Nanobody variants against L antigen family member 3

Target, L antigen family member 3 from Eutheria: MRWCLNRIPASTLSVPFRSPQDADIARGSLAPDAEPHRGVLRRELVVNGSYLAVRWTAEDPRILRISVLSFLDQLALVLRTIQRFGPPV

Starting nanobody (VHH): ELQLVESGGGLVQAGGSLTVSCAASGDLSDDDPMGWSRQAPGKERELVAEIYLGRVVLHADTVKGRFTISRDNAKNTLYLQMNSLKPEDTAMYYCAADQRRGGRTNRHWGQGTQVTVSG

Folding the sequences together gives this model.
Amino acid sequence: MRWCLNRIPASTLSVPFRSPQDADIARGSLAPDAEPHRGVLRRELVVNGSYLAVRWTAEDPRILRISVLSFLDQLALVLRTIQRFGPPV
Amino acid sequence: ELQLVESGGGLVQAGGSLTVSCAASGDLSDDDPMGWSRQAPGKERELVAEIYLGRVVLHADTVKGRFTISRDNAKNTLYLQMNSLKPEDTAMYYCAADQRRGGRTNRHWGQGTQVTVSG
């Protein structure tokens, strides 16, 4: 028997850096959030080359929006602190 | 006062391409987020793509690789290039911008532009 997962709504943020090392420093500084007990929101951070990929899965788009905006505030601080920002591809 | 005006919607054949535009006028900084959401009949409005800090891009996974968001800060205009269109992309497409001032975020929406993809 083959299990097919329903497609779970997901959104991916791609953040370019000048180097894989800077992307990894940023990932460490932006450390994973605690997930809600009810699994309402999940956030995953992965470094791929010089990109930090952040993937959200959330059933409620309002909660998704709040989490994205909060992450962007933290990201802006991290970018100003390390002052490293690669051009978009 | 910030105003957002979408244009470029229309009827397009499946597999085709279309670009929609959003002209912003008023108080909006280059770092303020702008993006596209869409709403199909009988469904909730869903995120399509957003651009932050001038170049950090968020895409819904369902459109990643097919849609490209870009922003021309000199013209204060947001674009969404849609390729490989499918009938399920049929929706009203709304431009949004977030004015972020002093810890406050005020989201503004345009009136929308209809995109219809025929199979």

The site combines a strand edge, around target residues A10 to P16, with a neighbouring helix that carries R65, V68 and L72. In the starting design, the binder's CDR2 runs alongside the strand, with V57 and H59 making backbone hydrogen bonds to target S14 and T12. Binder framework residue D61 extends this pairing to target A10 and forms a salt bridge with target R55. Numbering is sequential along each chain and follows no antibody scheme.

All structures and effects on binding described here are computed predictions, not measurements. Each trial makes a mutation in the template, meaning the best binder design so far, and is compared with it.

With L53F applied in trial 1, predicted binding is greatly enhanced. The leucine, in CDR2, only grazes target L75 and L79, whereas the phenylalanine rests against target A76. Binder D61 also gains contact with target S11. The larger, flat ring probably covers the nonpolar face of the helix more fully. L53F is carried forward.

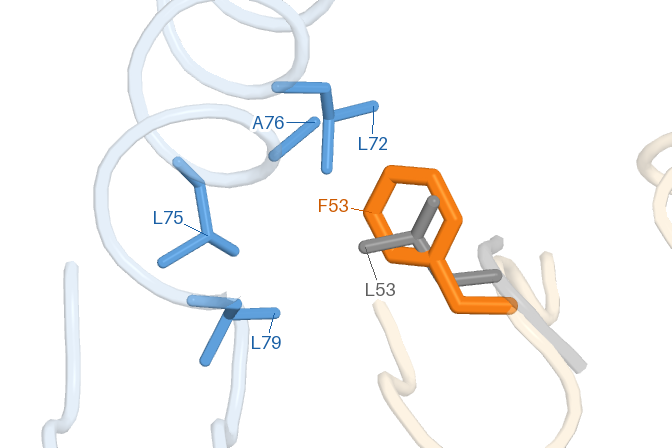
L53F, with the old side chain in gray, the new one in orange, and target L72, L75, A76 and L79 in blue. Each close-up shows one of several predicted models, with close polar atoms joined by dashes; the text follows the consensus of the predictions, so the two can differ.

For V56S in trial 2, the direction of predicted binding is steeply downward. This CDR2 valine lies against target L13, V15 and L75, spanning strand and helix, and the serine variant cannot be placed reliably on the target. A small hydroxyl side chain is probably a poor match for such a greasy patch. The template keeps V56.

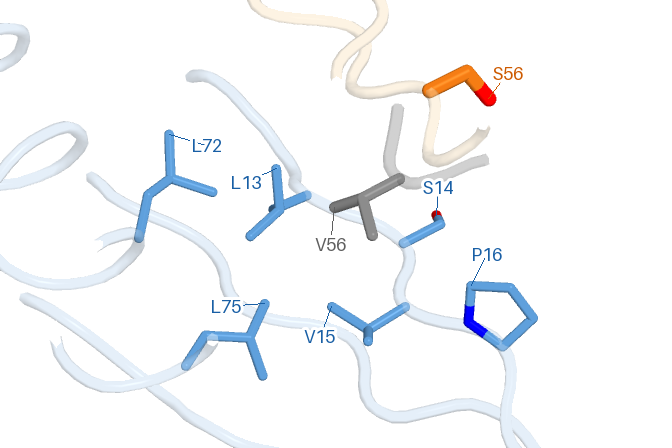
V56S overlaid on the template's pose, with target L13, V15 and L75.

Consider L58W, trial 3. Relative to the template, modelled affinity is sharply lowered. The CDR2 leucine sits on target S11, T12 and L13, and with tryptophan no dependable binding arrangement emerges. The double ring may be too bulky to fit beside the paired backbones, and the mutation is dropped.

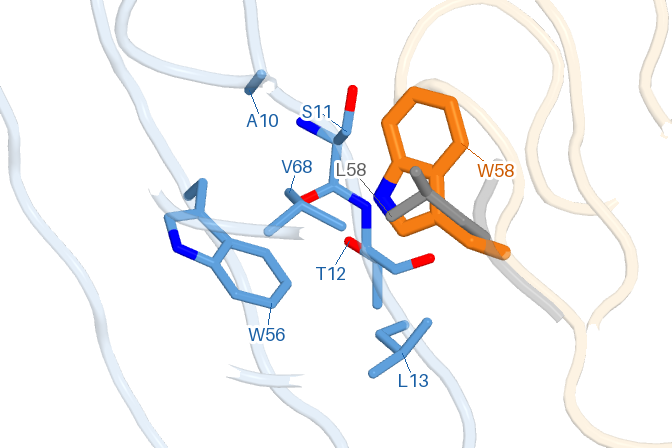
L58W overlaid on the template's pose, with target S11, T12, L13 and W56.

Predicted affinity following V57T in trial 4 turns out higher. Both residues make the same backbone hydrogen bond to target S14, so the contacts do not explain the gain. Threonine keeps the branched beta carbon that favors a strand conformation, and its hydroxyl may suit the surroundings better than a methyl group. V57T joins the template.

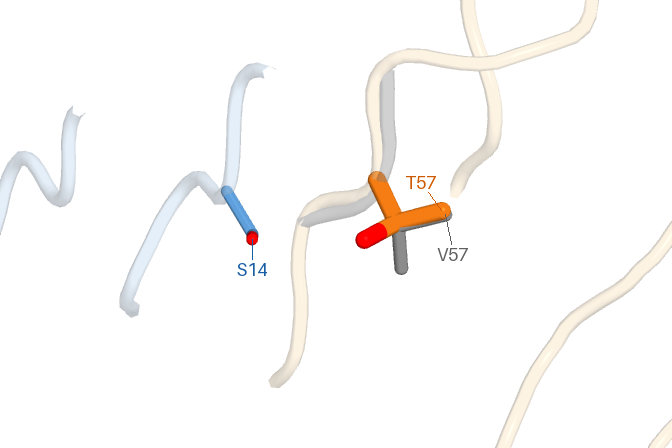
V57T beside target S14.

In trial 5, the computed affinity conferred by T57S trails far behind that of the template. Threonine pairs with the backbone of target S14, while the serine variant has no well-defined pose. Serine retains the hydroxyl but lacks the branch, which suggests that branching helps hold this stretch of CDR2 in shape. T57 stays.

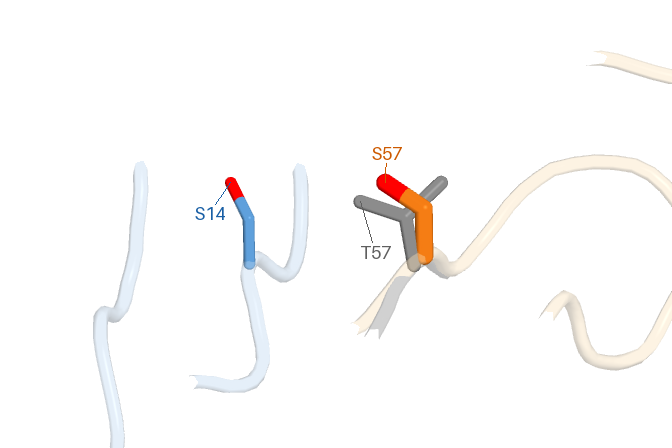
T57S overlaid on the template's pose, with target S14.

With E50D applied in trial 6, binding is predicted to be reduced. The glutamate, at the start of CDR2, forms a salt bridge with target R65, but aspartate makes no lasting contact with the target. Binder F53 also loses target A76, and binder V56 loses target L75. The charge is the same, so the shorter reach is the likely cause. The template retains E50.

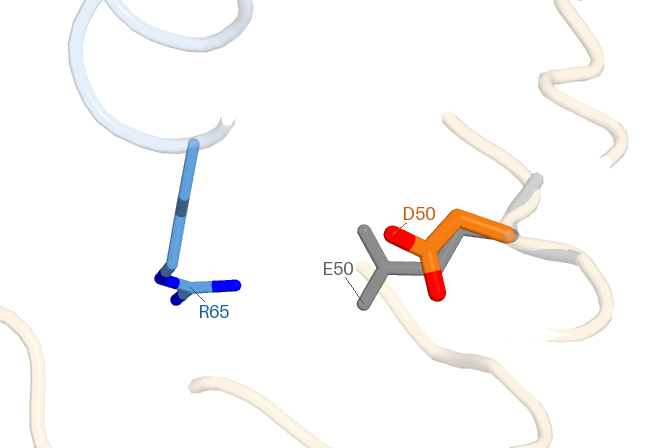
E50D near target R65.

For Y52H in trial 7, predicted binding moves upward. The CDR2 tyrosine touches target L13 and L72, and histidine keeps only L72. Nearby, binder F53 gains target L72, and binder L58 trades target T12 for V68. The smaller ring may let its neighbours settle closer to the helix. Y52H is carried forward.

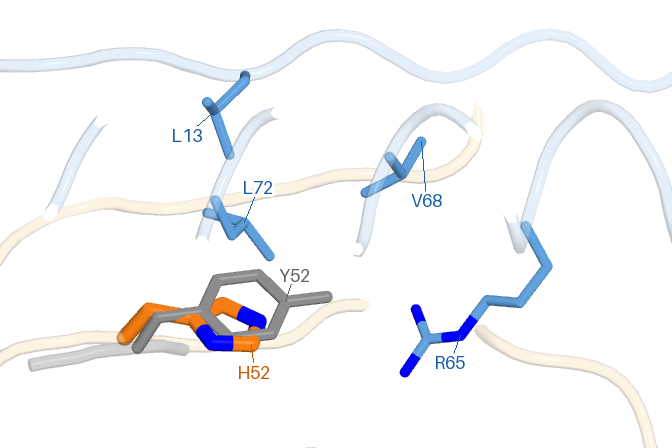
Y52H with target L13, R65, V68 and L72.

Trial 8 is L58Y, and expected affinity is greatly lowered relative to the template. The leucine now nestles among target S11, L13 and V68, while the tyrosine variant finds no convincing position. As with tryptophan, an aromatic side chain seems too large for the space between strand and helix. L58 stays.

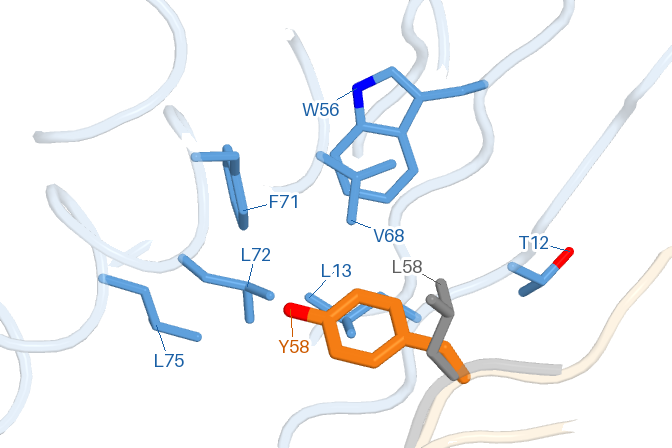
L58Y overlaid on the template's pose, with target L13, W56, V68 and F71.

Modelled affinity following T57Q in trial 9 turns out much lower. The template's backbone pairing with target S14 gives way to an uncertain pose. Glutamine is polar like threonine but flexible and unbranched at the beta carbon, so polarity alone appears insufficient here. The mutation is set aside.

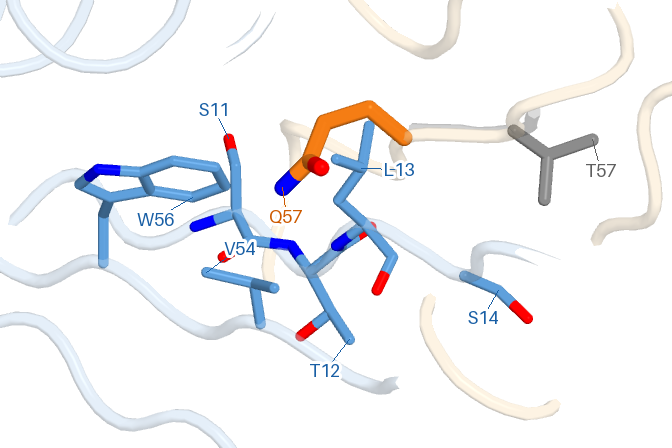
T57Q overlaid on the template's pose, with target T12, L13 and S14.

The affinity predicted for F53I in trial 10 falls far short of the template's. Phenylalanine by now covers target L72, L75, A76 and L79, and the isoleucine variant yields no trustworthy complex. Taken with the earlier leucine, this suggests that the helix favors a broad aromatic ring over a smaller aliphatic group. F53 is kept.

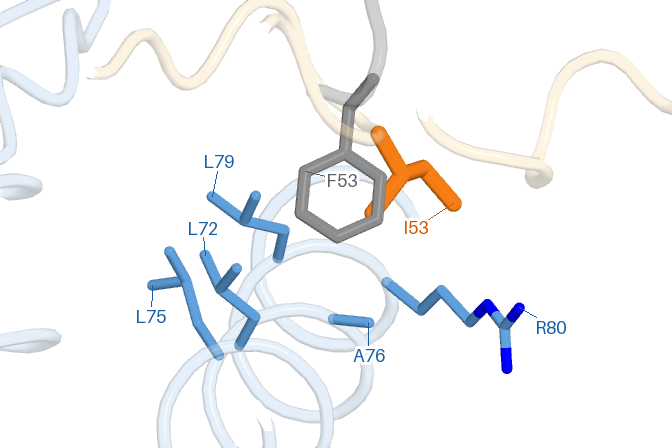
F53I with target L72, L75, A76 and L79.

With H52F applied in trial 11, computed binding is reduced. Histidine touches only target L72, whereas phenylalanine also reaches target W3, L5 and L13. The binder shifts, and its D61 gains a hydrogen bond to the backbone of target T12, but its F53 and L58 lose target L72 and V68 respectively. Those helix contacts arrive with histidine in trial 7, and they may be worth more than the added ones. H52 remains.

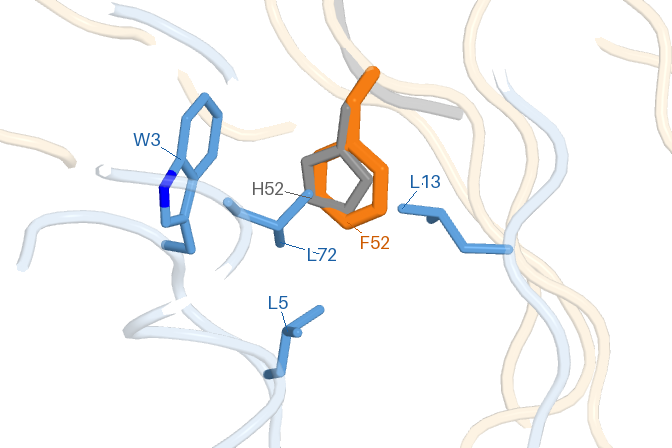
H52F with target W3, L5, L13 and L72.

For H52V in trial 12, the predicted direction is strongly downward. Histidine's contact with target L72 is replaced by a complex too uncertain to interpret. A short, branched side chain probably cannot stand in for a ring here, and of the rings tried, the small polar one fares best. The template is unchanged.

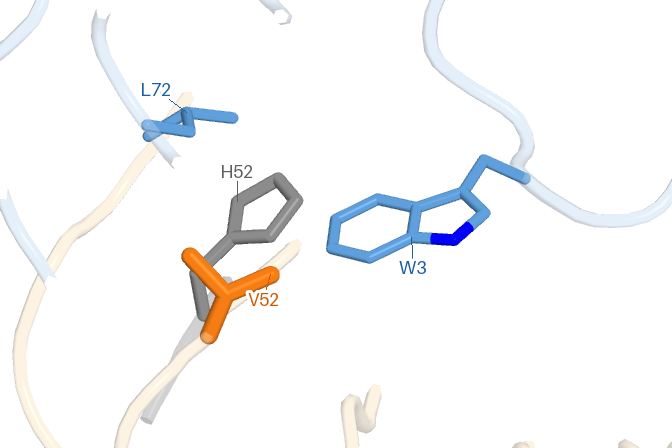
H52V with target W3 and L72.

Consider V56I, trial 13. Predicted affinity is lowered by a wide margin. Isoleucine keeps valine's contacts with target L13 and V15 but loses L75. Binder F53 comes away from target L72, and binder framework residue K64 loses its hydrogen bond to target T12, although binder L58 regains contact with that threonine. An extra carbon in a snug space may be enough to push CDR2 away from the helix. The binder keeps V56.

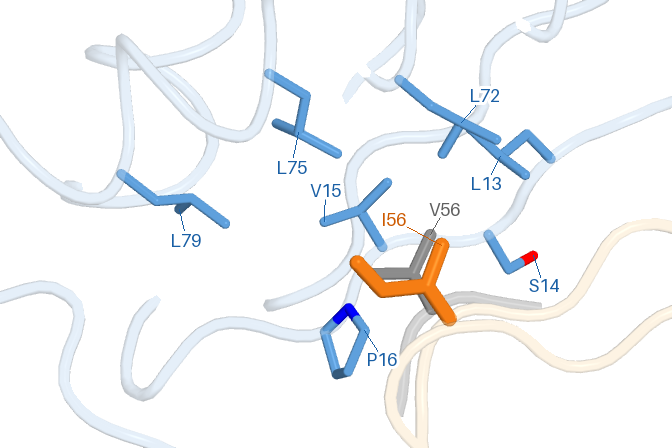
V56I with target L13, V15, L72 and L75.

Computed affinity following F53W in trial 14 turns out about the same. Tryptophan covers target L72, L75, A76 and L79 just as phenylalanine does, while binder V56 loses target L75. This surface apparently accepts a larger aromatic group without rewarding it, and F53 stays in the template.

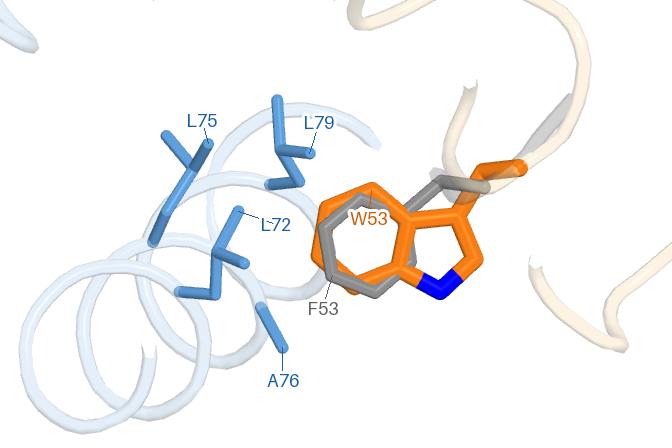
F53W with target L72, L75, A76 and L79.

In trial 15, the expected affinity conferred by L58D is far below the template's. Leucine contacts target S11, L13 and V68, and the aspartate variant has no reliable placement. Burying a charge against these largely nonpolar neighbours would probably be costly, so the position seems sensitive to chemistry as well as size. L58 is retained.

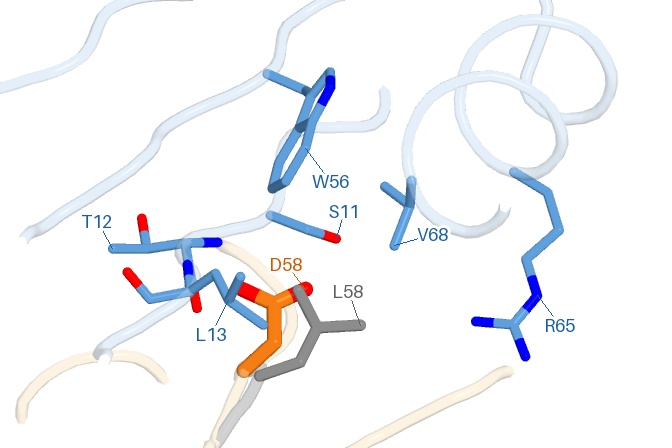
L58D overlaid on the template's pose, with target S11, L13 and V68.

With R107E applied in trial 16, modelled binding is greatly reduced. This CDR3 arginine lies near the similarly charged target R65, yet glutamate forms no salt bridge there and instead leans on target W3. Binder P33, E46 and E50 pick up target M1, R7 and W3 respectively, while binder L58 loses target V68 and binder D61 loses its salt bridge with target R55. The new contacts at the target's N terminus appear to be a poor exchange for those at the main site. R107 stays.

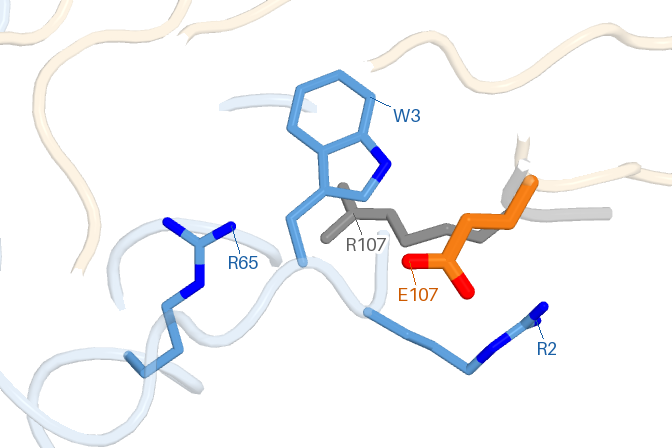
R107E with target R2, W3 and R65.

For the binder's R55L in trial 17, predicted binding heads sharply downward. Arginine and leucine at this CDR2 position both rest on target P16, so the contacts leave the drop unexplained. The arginine's charge or its preference for solvent may matter to the loop. The mutation is not kept.

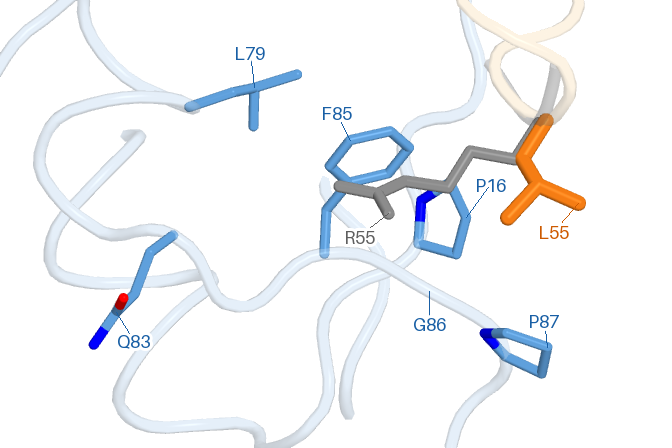
Binder R55L with target P16, L79, Q83 and F85.

Trial 18 is E50A, and computed affinity is much lower than the template's. Alanine cannot make the salt bridge with target R65, and the variant settles into no clear pose. Together with the aspartate result, this suggests a need for both negative charge and sufficient length. E50 remains.

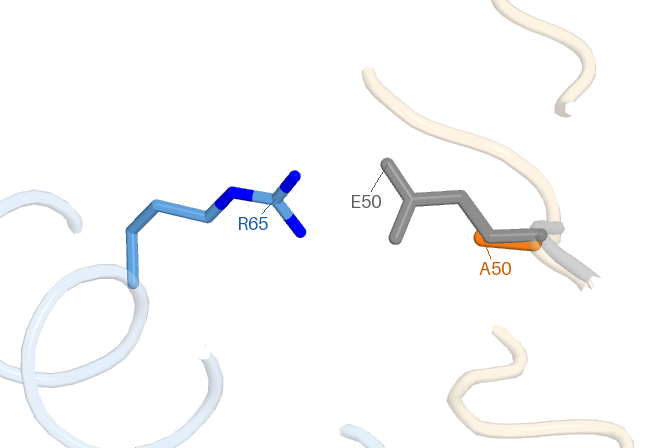
E50A overlaid on the template's pose, with target R65.

Predicted affinity following T57Y in trial 19 turns out far lower. Threonine supports the backbone bond to target S14, whereas the tyrosine variant cannot be positioned with confidence. Like serine and glutamine, tyrosine lacks beta branching, which is a plausible common cause, and its bulk may add to the problem. T57 is kept.

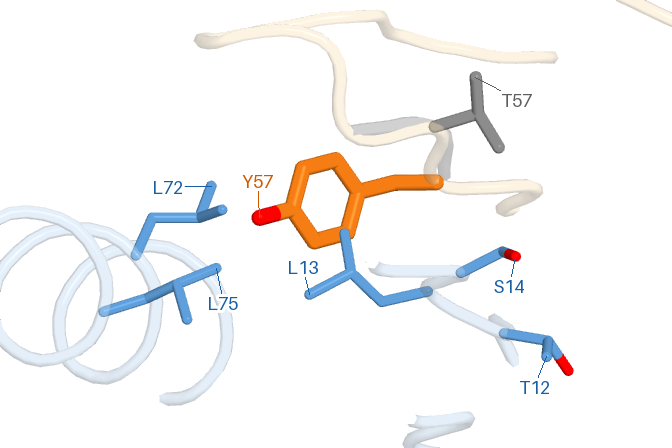
T57Y overlaid on the template's pose, with target T12, L13 and S14.

The best design overall is the template from trial 7, which carries Y52H, L53F and V57T. It is predicted to bind far better than the starting design, and its interface is modelled with confidence.

Final sequence: ELQLVESGGGLVQAGGSLTVSCAASGDLSDDDPMGWSRQAPGKERELVAEIHFGRVTLHADTVKGRFTISRDNAKNTLYLQMNSLKPEDTAMYYCAADQRRGGRTNRHWGQGTQVTVSG

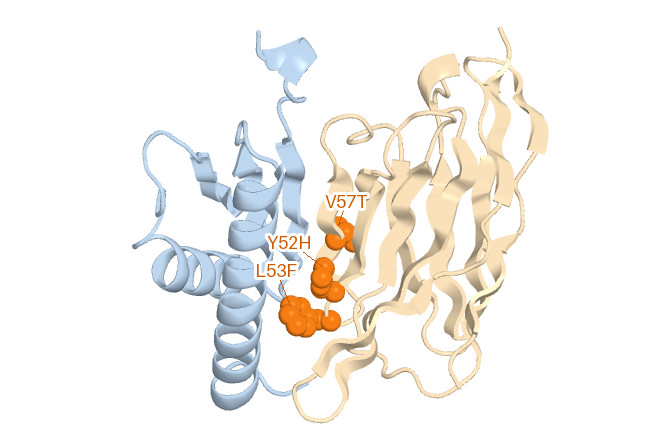
The whole final complex, with the target in pale blue, the binder in pale orange, and the side chains that differ from the start as orange spheres.

Against this target, the predictions favor a binder whose CDR2 pairs with the strand edge while laying nonpolar side chains against the strand and helix. Binder positions 57, 59 and 61 supply the backbone pairing, and 57 appears to need beta branching, with threonine ahead of valine. The binder's hydrophobic contacts are best served by valine at 56, leucine at 58 and phenylalanine or tryptophan at 53, with a compact histidine ring at 52. Around them, the favored design has salt bridges from binder E50 to target R65 and from binder D61 to target R55, plus a hydrogen bond from binder K64 to target T12, although positions 59, 61 and 64 are not varied here.

On the binder, the predictions argue against aromatic or acidic residues at 58, serine or even the slightly larger isoleucine at 56, aliphatic replacements for the rings at 52 and 53, and a shorter or neutral side chain at 50. They also favor keeping the binder's arginines at 55 and 107, even though the latter sits near a positive charge on the target.